The target is a DUF1499 domain-containing protein from Fulvimarina.

Target sequence: MGKRFKIFAAGLGLFGLAAAGTFYLLGPERVWRLAGDPDQGSVDWDAIERSPNPNDALACSVAACATPAEITLPLYDATPEELLKEADEIIRGGTLSGNVQRVDDGQDPNAKRYVVRTPLMGYPDTLNLGVRAVEGRAGLLLYSRSLLGRSDLGANRRRIQKIIDALRPKSLPEA

Starting minibinder sequence: SLYHEVASFLESELERLEREEREAREEGSEEAEEIEEEIDVLEPAIEILRFLGFLIYVAKYLLD

All structures and outcomes described here are computed rather than measured, with effects on binding inferred from models of the complex.

## Design 1: R22K and E47K

With R22K and E47K, the binder comes out behind the starting design in the prediction, and no reliable binding pose emerges. In the starting binder, R22 on helix 1 forms a salt bridge with target D165, while E47 on helix 2 hydrogen-bonds to target T118 and the backbone of L120 and M121. Lysine cannot accept hydrogen bonds as glutamate does, which may matter here, but the two edits cannot be separated.

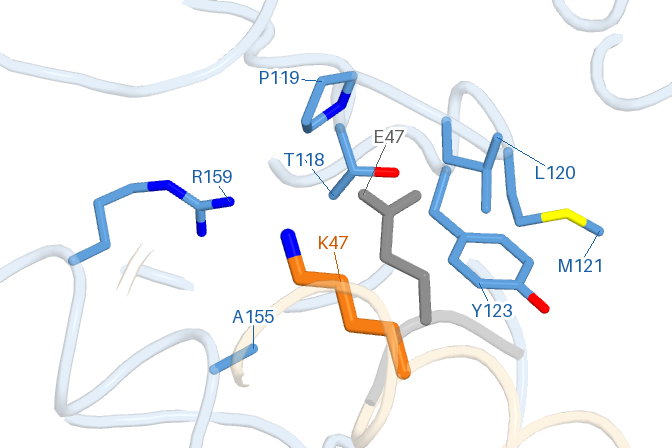
E47K overlaid on the earlier pose near target T118, L120 and M121, with the old side chain gray, the new one orange and target residues blue. These views use one predicted model apiece and draw its polar contacts as dashes; the text counts only contacts that most of the models share.

## Design 2: R50K

The calculation disfavors R50K relative to the starting design. Binder R50 lies against target Y123, D152 and L153, pairs with D125 and hydrogen-bonds to S146. Lysine keeps the charge yet yields no dependable pose, suggesting that arginine's shape or hydrogen-bonding pattern matters.

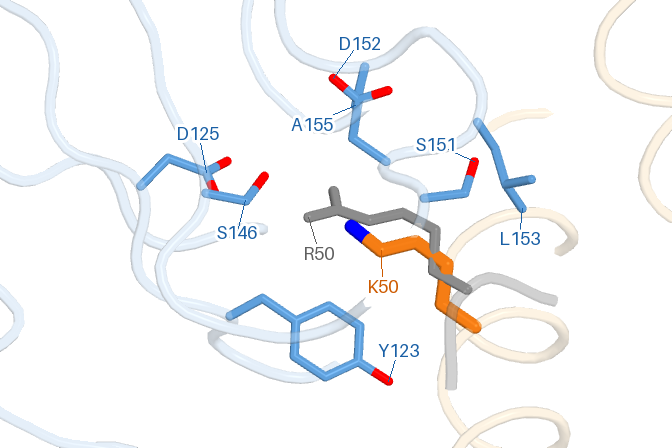
R50K with target Y123, D125, S146, D152 and L153.

## Design 3: Y57W

Y57W leaves the prediction essentially level, so the starting design is kept. On helix 2, the binder's tyrosine rests against target R150, whereas tryptophan finds no consistent partner. That contact appears dispensable in this setting.

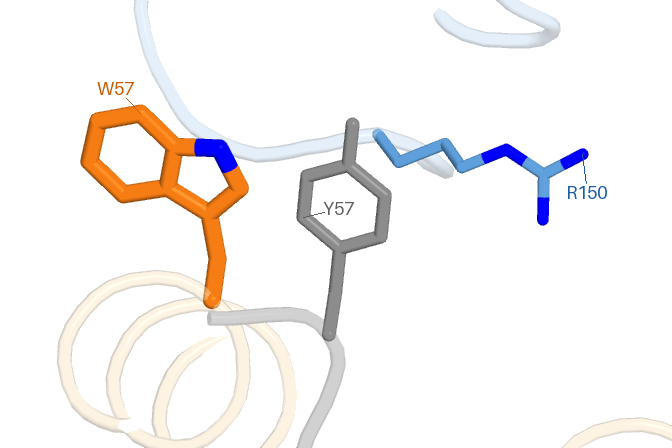
Y57W beside target R150.

## Design 4: E15D and F54E

Together, E15D and F54E come out ahead in the prediction and are carried forward. Binder D15, on helix 1, keeps the salt bridge to target R157 but gives up the packing of the longer glutamate. On helix 2, F54 only grazes target G149, while E54 sits against it and hydrogen-bonds to the R150 backbone. A carboxylate plausibly suits this loop better than a ring, although neither edit is tested alone.

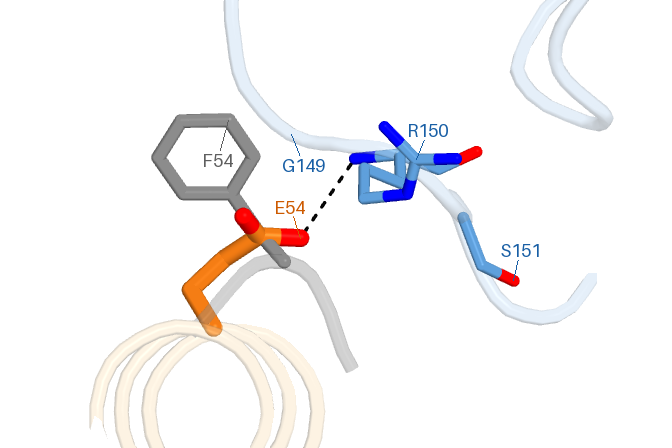
F54E with target G149, R150 and S151.

## Design 5: P44M and E47S

The pair P44M and E47S falls behind the best design so far in the prediction, without a credible pose. Binder P44 only brushes target L120, but E47 is closely engaged with T118, L120, M121 and Y123. Serine is probably too short to reproduce those interactions, though replacing the proline could also alter helix 2.

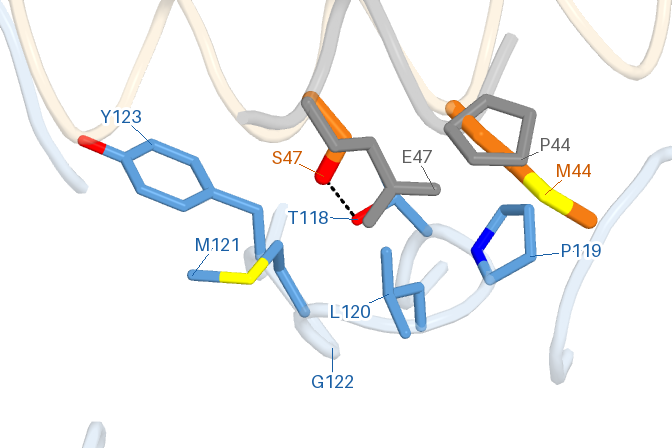
E47S and P44M with the target stretch from T118 to Y123.

## Design 6: P44N and E54K

The calculation strongly disfavors P44N with E54K, and the model settles on no trustworthy pose. Binder P44 has only marginal contact with target L120, while E54 hydrogen-bonds to the R150 backbone. Lysine would remove that acceptor and bring a positive charge near the target arginine. This is a likely liability, but P44N may contribute too.

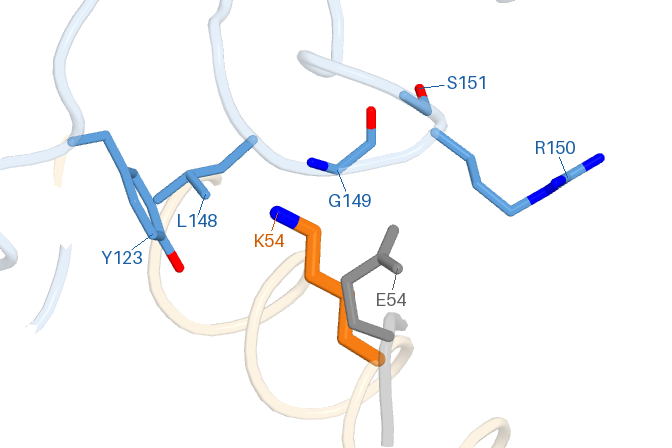
E54K overlaid on the earlier pose, near target G149, R150 and S151.

## Design 7: E43D

E43D comes out behind the best design so far in the prediction. Binder E43, on helix 2, hydrogen-bonds to target S97 and forms a salt bridge with K162. Aspartate loses both interactions and merely skims S97. Since the charge is unchanged, the shorter reach is the likely cause.

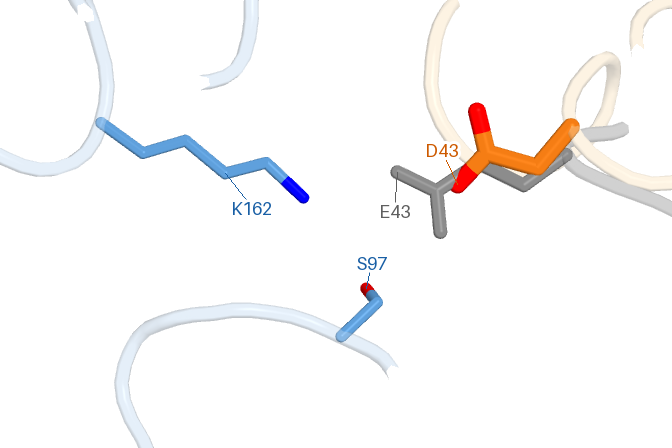
E43D with target S97 and K162.

## Design 8: E18L and E47H

Combining E18L with E47H puts the binder far behind in the prediction, with no reliable pose. In the best design so far, E18 on helix 1 leans on target R158, and E47 hydrogen-bonds into the stretch from T118 to Y123. A histidine ring may fit poorly in place of that carboxylate, though this pair alone cannot show which edit is responsible.

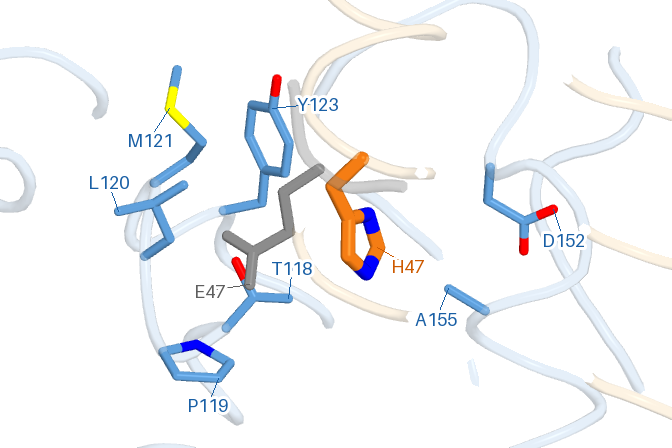
E47H overlaid on the earlier pose, near target T118, L120, M121 and Y123.

## Design 9: R22K and I48V

R22K with I48V is disfavored by the calculation and leaves the pose uncertain. Binder R22 forms a salt bridge with target D165, and I48 on helix 2 packs against target L120. Both edits preserve the general chemistry but shorten the side chain, so either could loosen the fit.

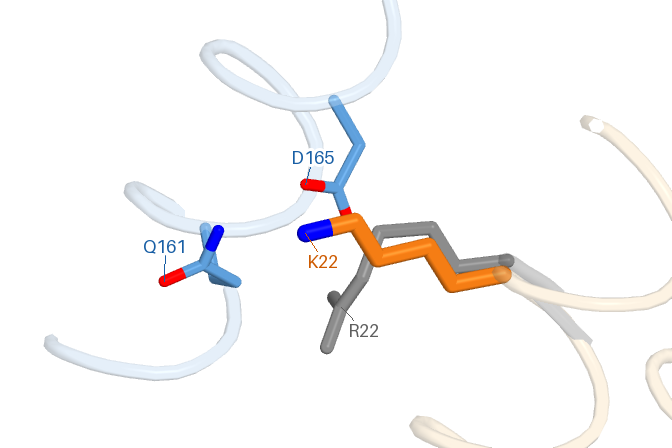
R22K overlaid on the earlier pose, near target Q161 and D165.

## Design 10: R50K

Made this time on the binder carrying E15D and F54E, R50K comes out far behind in the prediction. Here R50 packs against target Y123, D152 and L153 and hydrogen-bonds to S146, with no salt bridge to D125. Lysine again gives no convincing pose, so that salt bridge cannot by itself explain the preference for arginine.

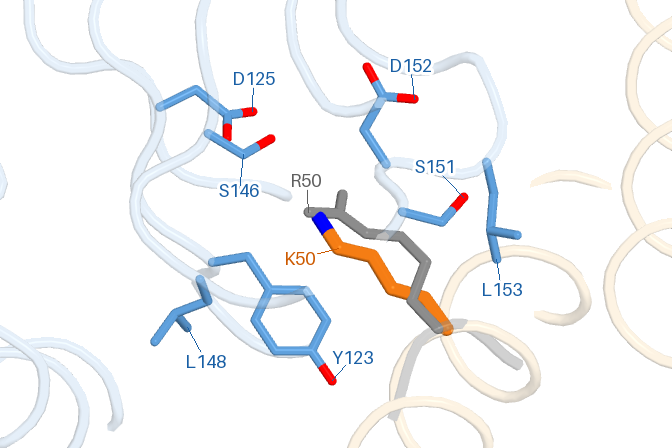
R50K among target Y123, S146, D152 and L153.

## Design 11: E38A and Y57W

The calculation favors E38A with Y57W, and both edits join the best design so far. Binder position 38, on helix 2, has no lasting target contact before or after, and W57 lies against target R150 as tyrosine does. Elsewhere, binder E26 gains a salt bridge with target R168. The contacts at the edited sites do not explain the gain, and because Y57W alone is neutral on a different background, neither edit can be credited.

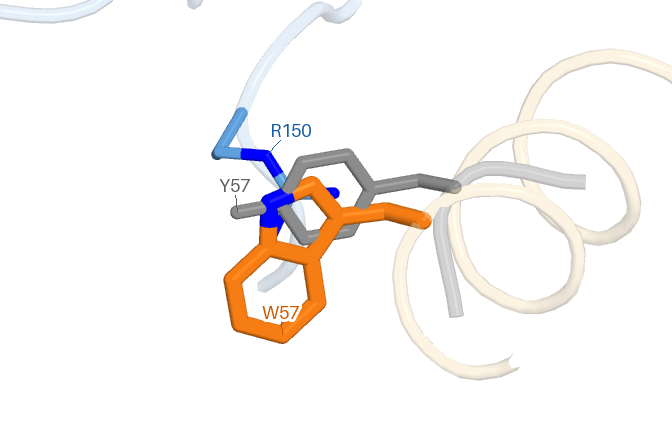
Y57W next to target R150.

## Design 12: A7L and E54M

A7L and E54M together fall far behind in the prediction, and no dependable pose is found. Binder A7, on helix 1, touches target L153, while E54 now forms a salt bridge with R150 as well as the hydrogen bond to its backbone. Methionine cannot replace those polar interactions, and leucine might crowd L153; either change could be responsible.

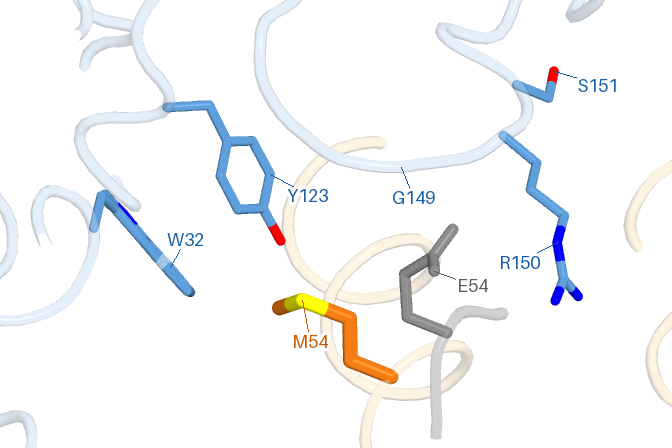
E54M with target W32, Y123, G149 and R150.

## Design 13: F51P

F51P is heavily disfavored by the calculation. Binder F51 packs against target W32 and M121 and makes a backbone hydrogen bond to Y123. Proline loses that bond and hardly reaches either packing partner. Although new salt bridges appear elsewhere, binder E26 loses its pairing with target R168. Losing the aromatic ring and placing proline within helix 2 probably both contribute.

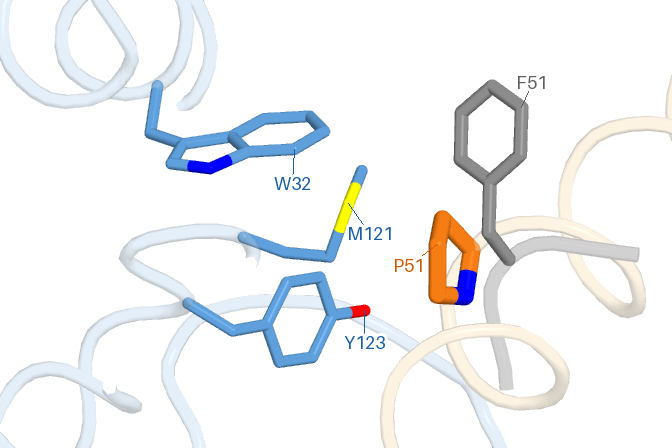
F51P with target W32, M121 and Y123.

## Design 14: R50E and L55M

With R50E and L55M, the binder comes out behind the best design so far in the prediction. Binder E50 still packs against target Y123, D152 and L153 but loses the hydrogen bond to S146. Position 55 makes no regular target contact with either residue. Placing an acid near D152 may be costly, although L55M could also play a part. Since the pose survives here but not with lysine, charge alone does not account for position 50.

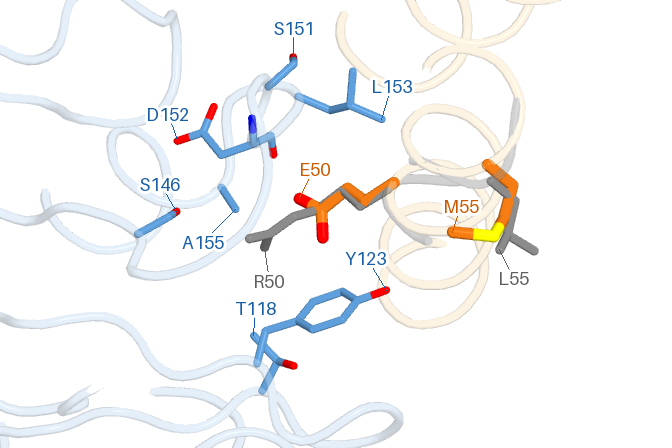
R50E and L55M with target Y123, S146, D152 and L153.

## Design 15: I46L

I46L comes out ahead in the prediction and is retained. Either side chain at this helix 2 position packs against target L153. With leucine, binder E47 regains contact with target Y123, while R50 loses its hydrogen bond to S146, which therefore seems dispensable. Leucine's different branching may seat the helix better, but the contacts do not establish this.

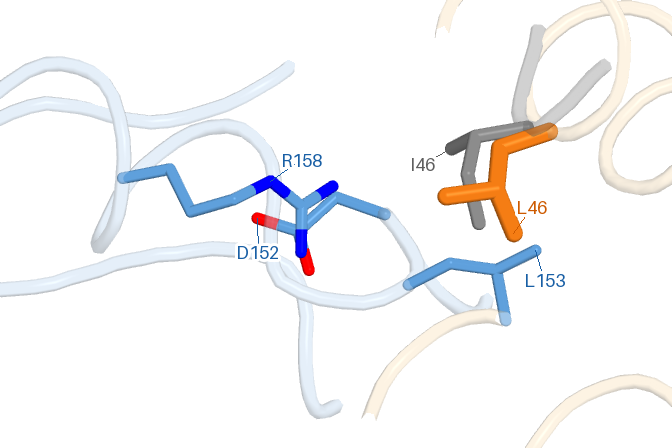
I46L with target D152, L153 and R158.

## Design 16: E18L

On its own, E18L is favored by the calculation and becomes part of the best design so far. Binder E18 rests on target R158 and forms a salt bridge with K162; leucine trades that bridge for packing against both residues. Their long aliphatic stems can offer a hydrophobic surface despite their charged tips. The result also points toward E47H as the problem in design 8, although the backgrounds differ.

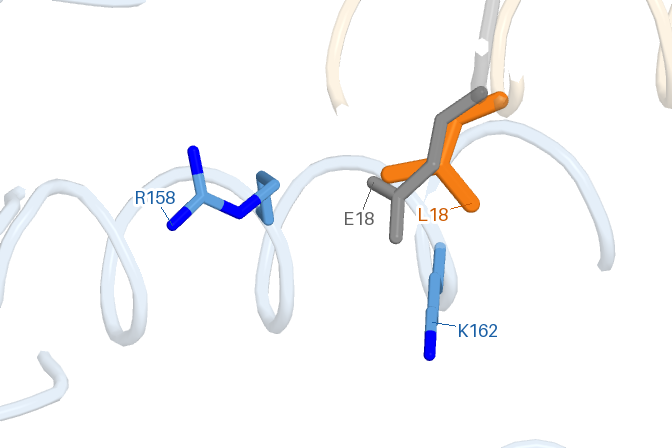
E18L with target R158 and K162.

## Design 17: L18T and E54Q

L18T with E54Q comes out far behind in the prediction, and neither edit is kept. Binder T18 scarcely reaches target R158 and loses contact with K162. Binder Q54 only grazes target G149 and R150, without the backbone hydrogen bond. The losses suggest a need for more hydrophobic bulk at 18 and a carboxylate at 54, but their individual costs are unknown.

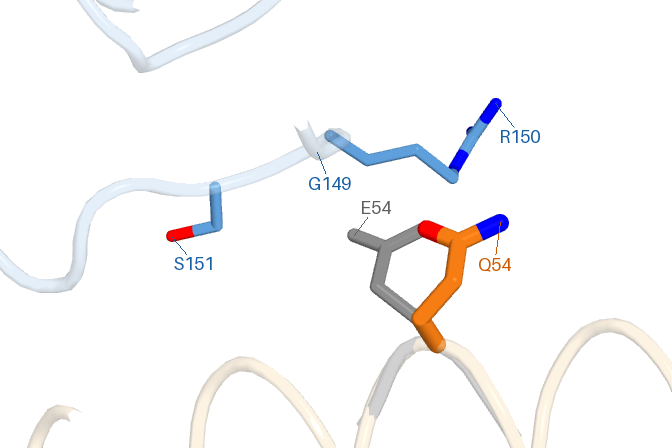
E54Q with target G149, R150 and S151.

## What the predictions favor

The best design overall is design 16, which carries E15D, E18L, E38A, I46L, F54E and Y57W. It comes out far ahead of the starting binder in the prediction, with a confidently modelled interface.

Final sequence: SLYHEVASFLESELDRLLREEREAREEGSEEAEEIEEAIDVLEPALEILRFLGELIWVAKYLLD

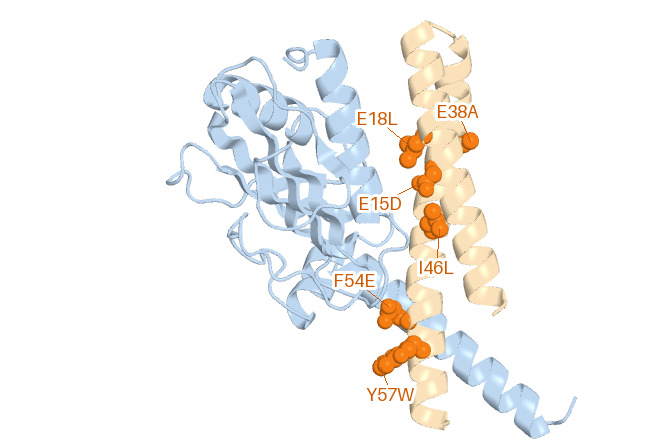
The final complex, with the target pale blue, the binder pale orange and side chains that differ from the start as orange spheres.

On binder helix 2, the predictions favor glutamates at 43, 47 and 54. E43 reaches target S97 and K162, E47 hydrogen-bonds to T118 and the neighboring backbone, and E54 engages the R150 backbone. Arginine is preferred at 50, against target Y123, D152 and L153. Nonpolar side chains surround these polar contacts: binder L46 and L49 meet target L153, P44 and I48 meet L120, and F51 meets M121. An aromatic residue at 57 lies against target R150, with no clear preference between tyrosine and tryptophan.

On helix 1, the predictions favor leucine at 18, against target R158 and K162. The modelled interface also uses an acid at 15 for target R157 and R158, and arginine at 22 for D165, though neither position is tested alone.

The clearest edits to avoid are aspartate at 43, lysine at 50 and proline at 51. Every design that replaces E47, E54, R22 or P44 is also disfavored, always alongside a second edit. Overall, the predictions favor side chains with the reach and shape to fit each site, and preserving charge alone is not enough.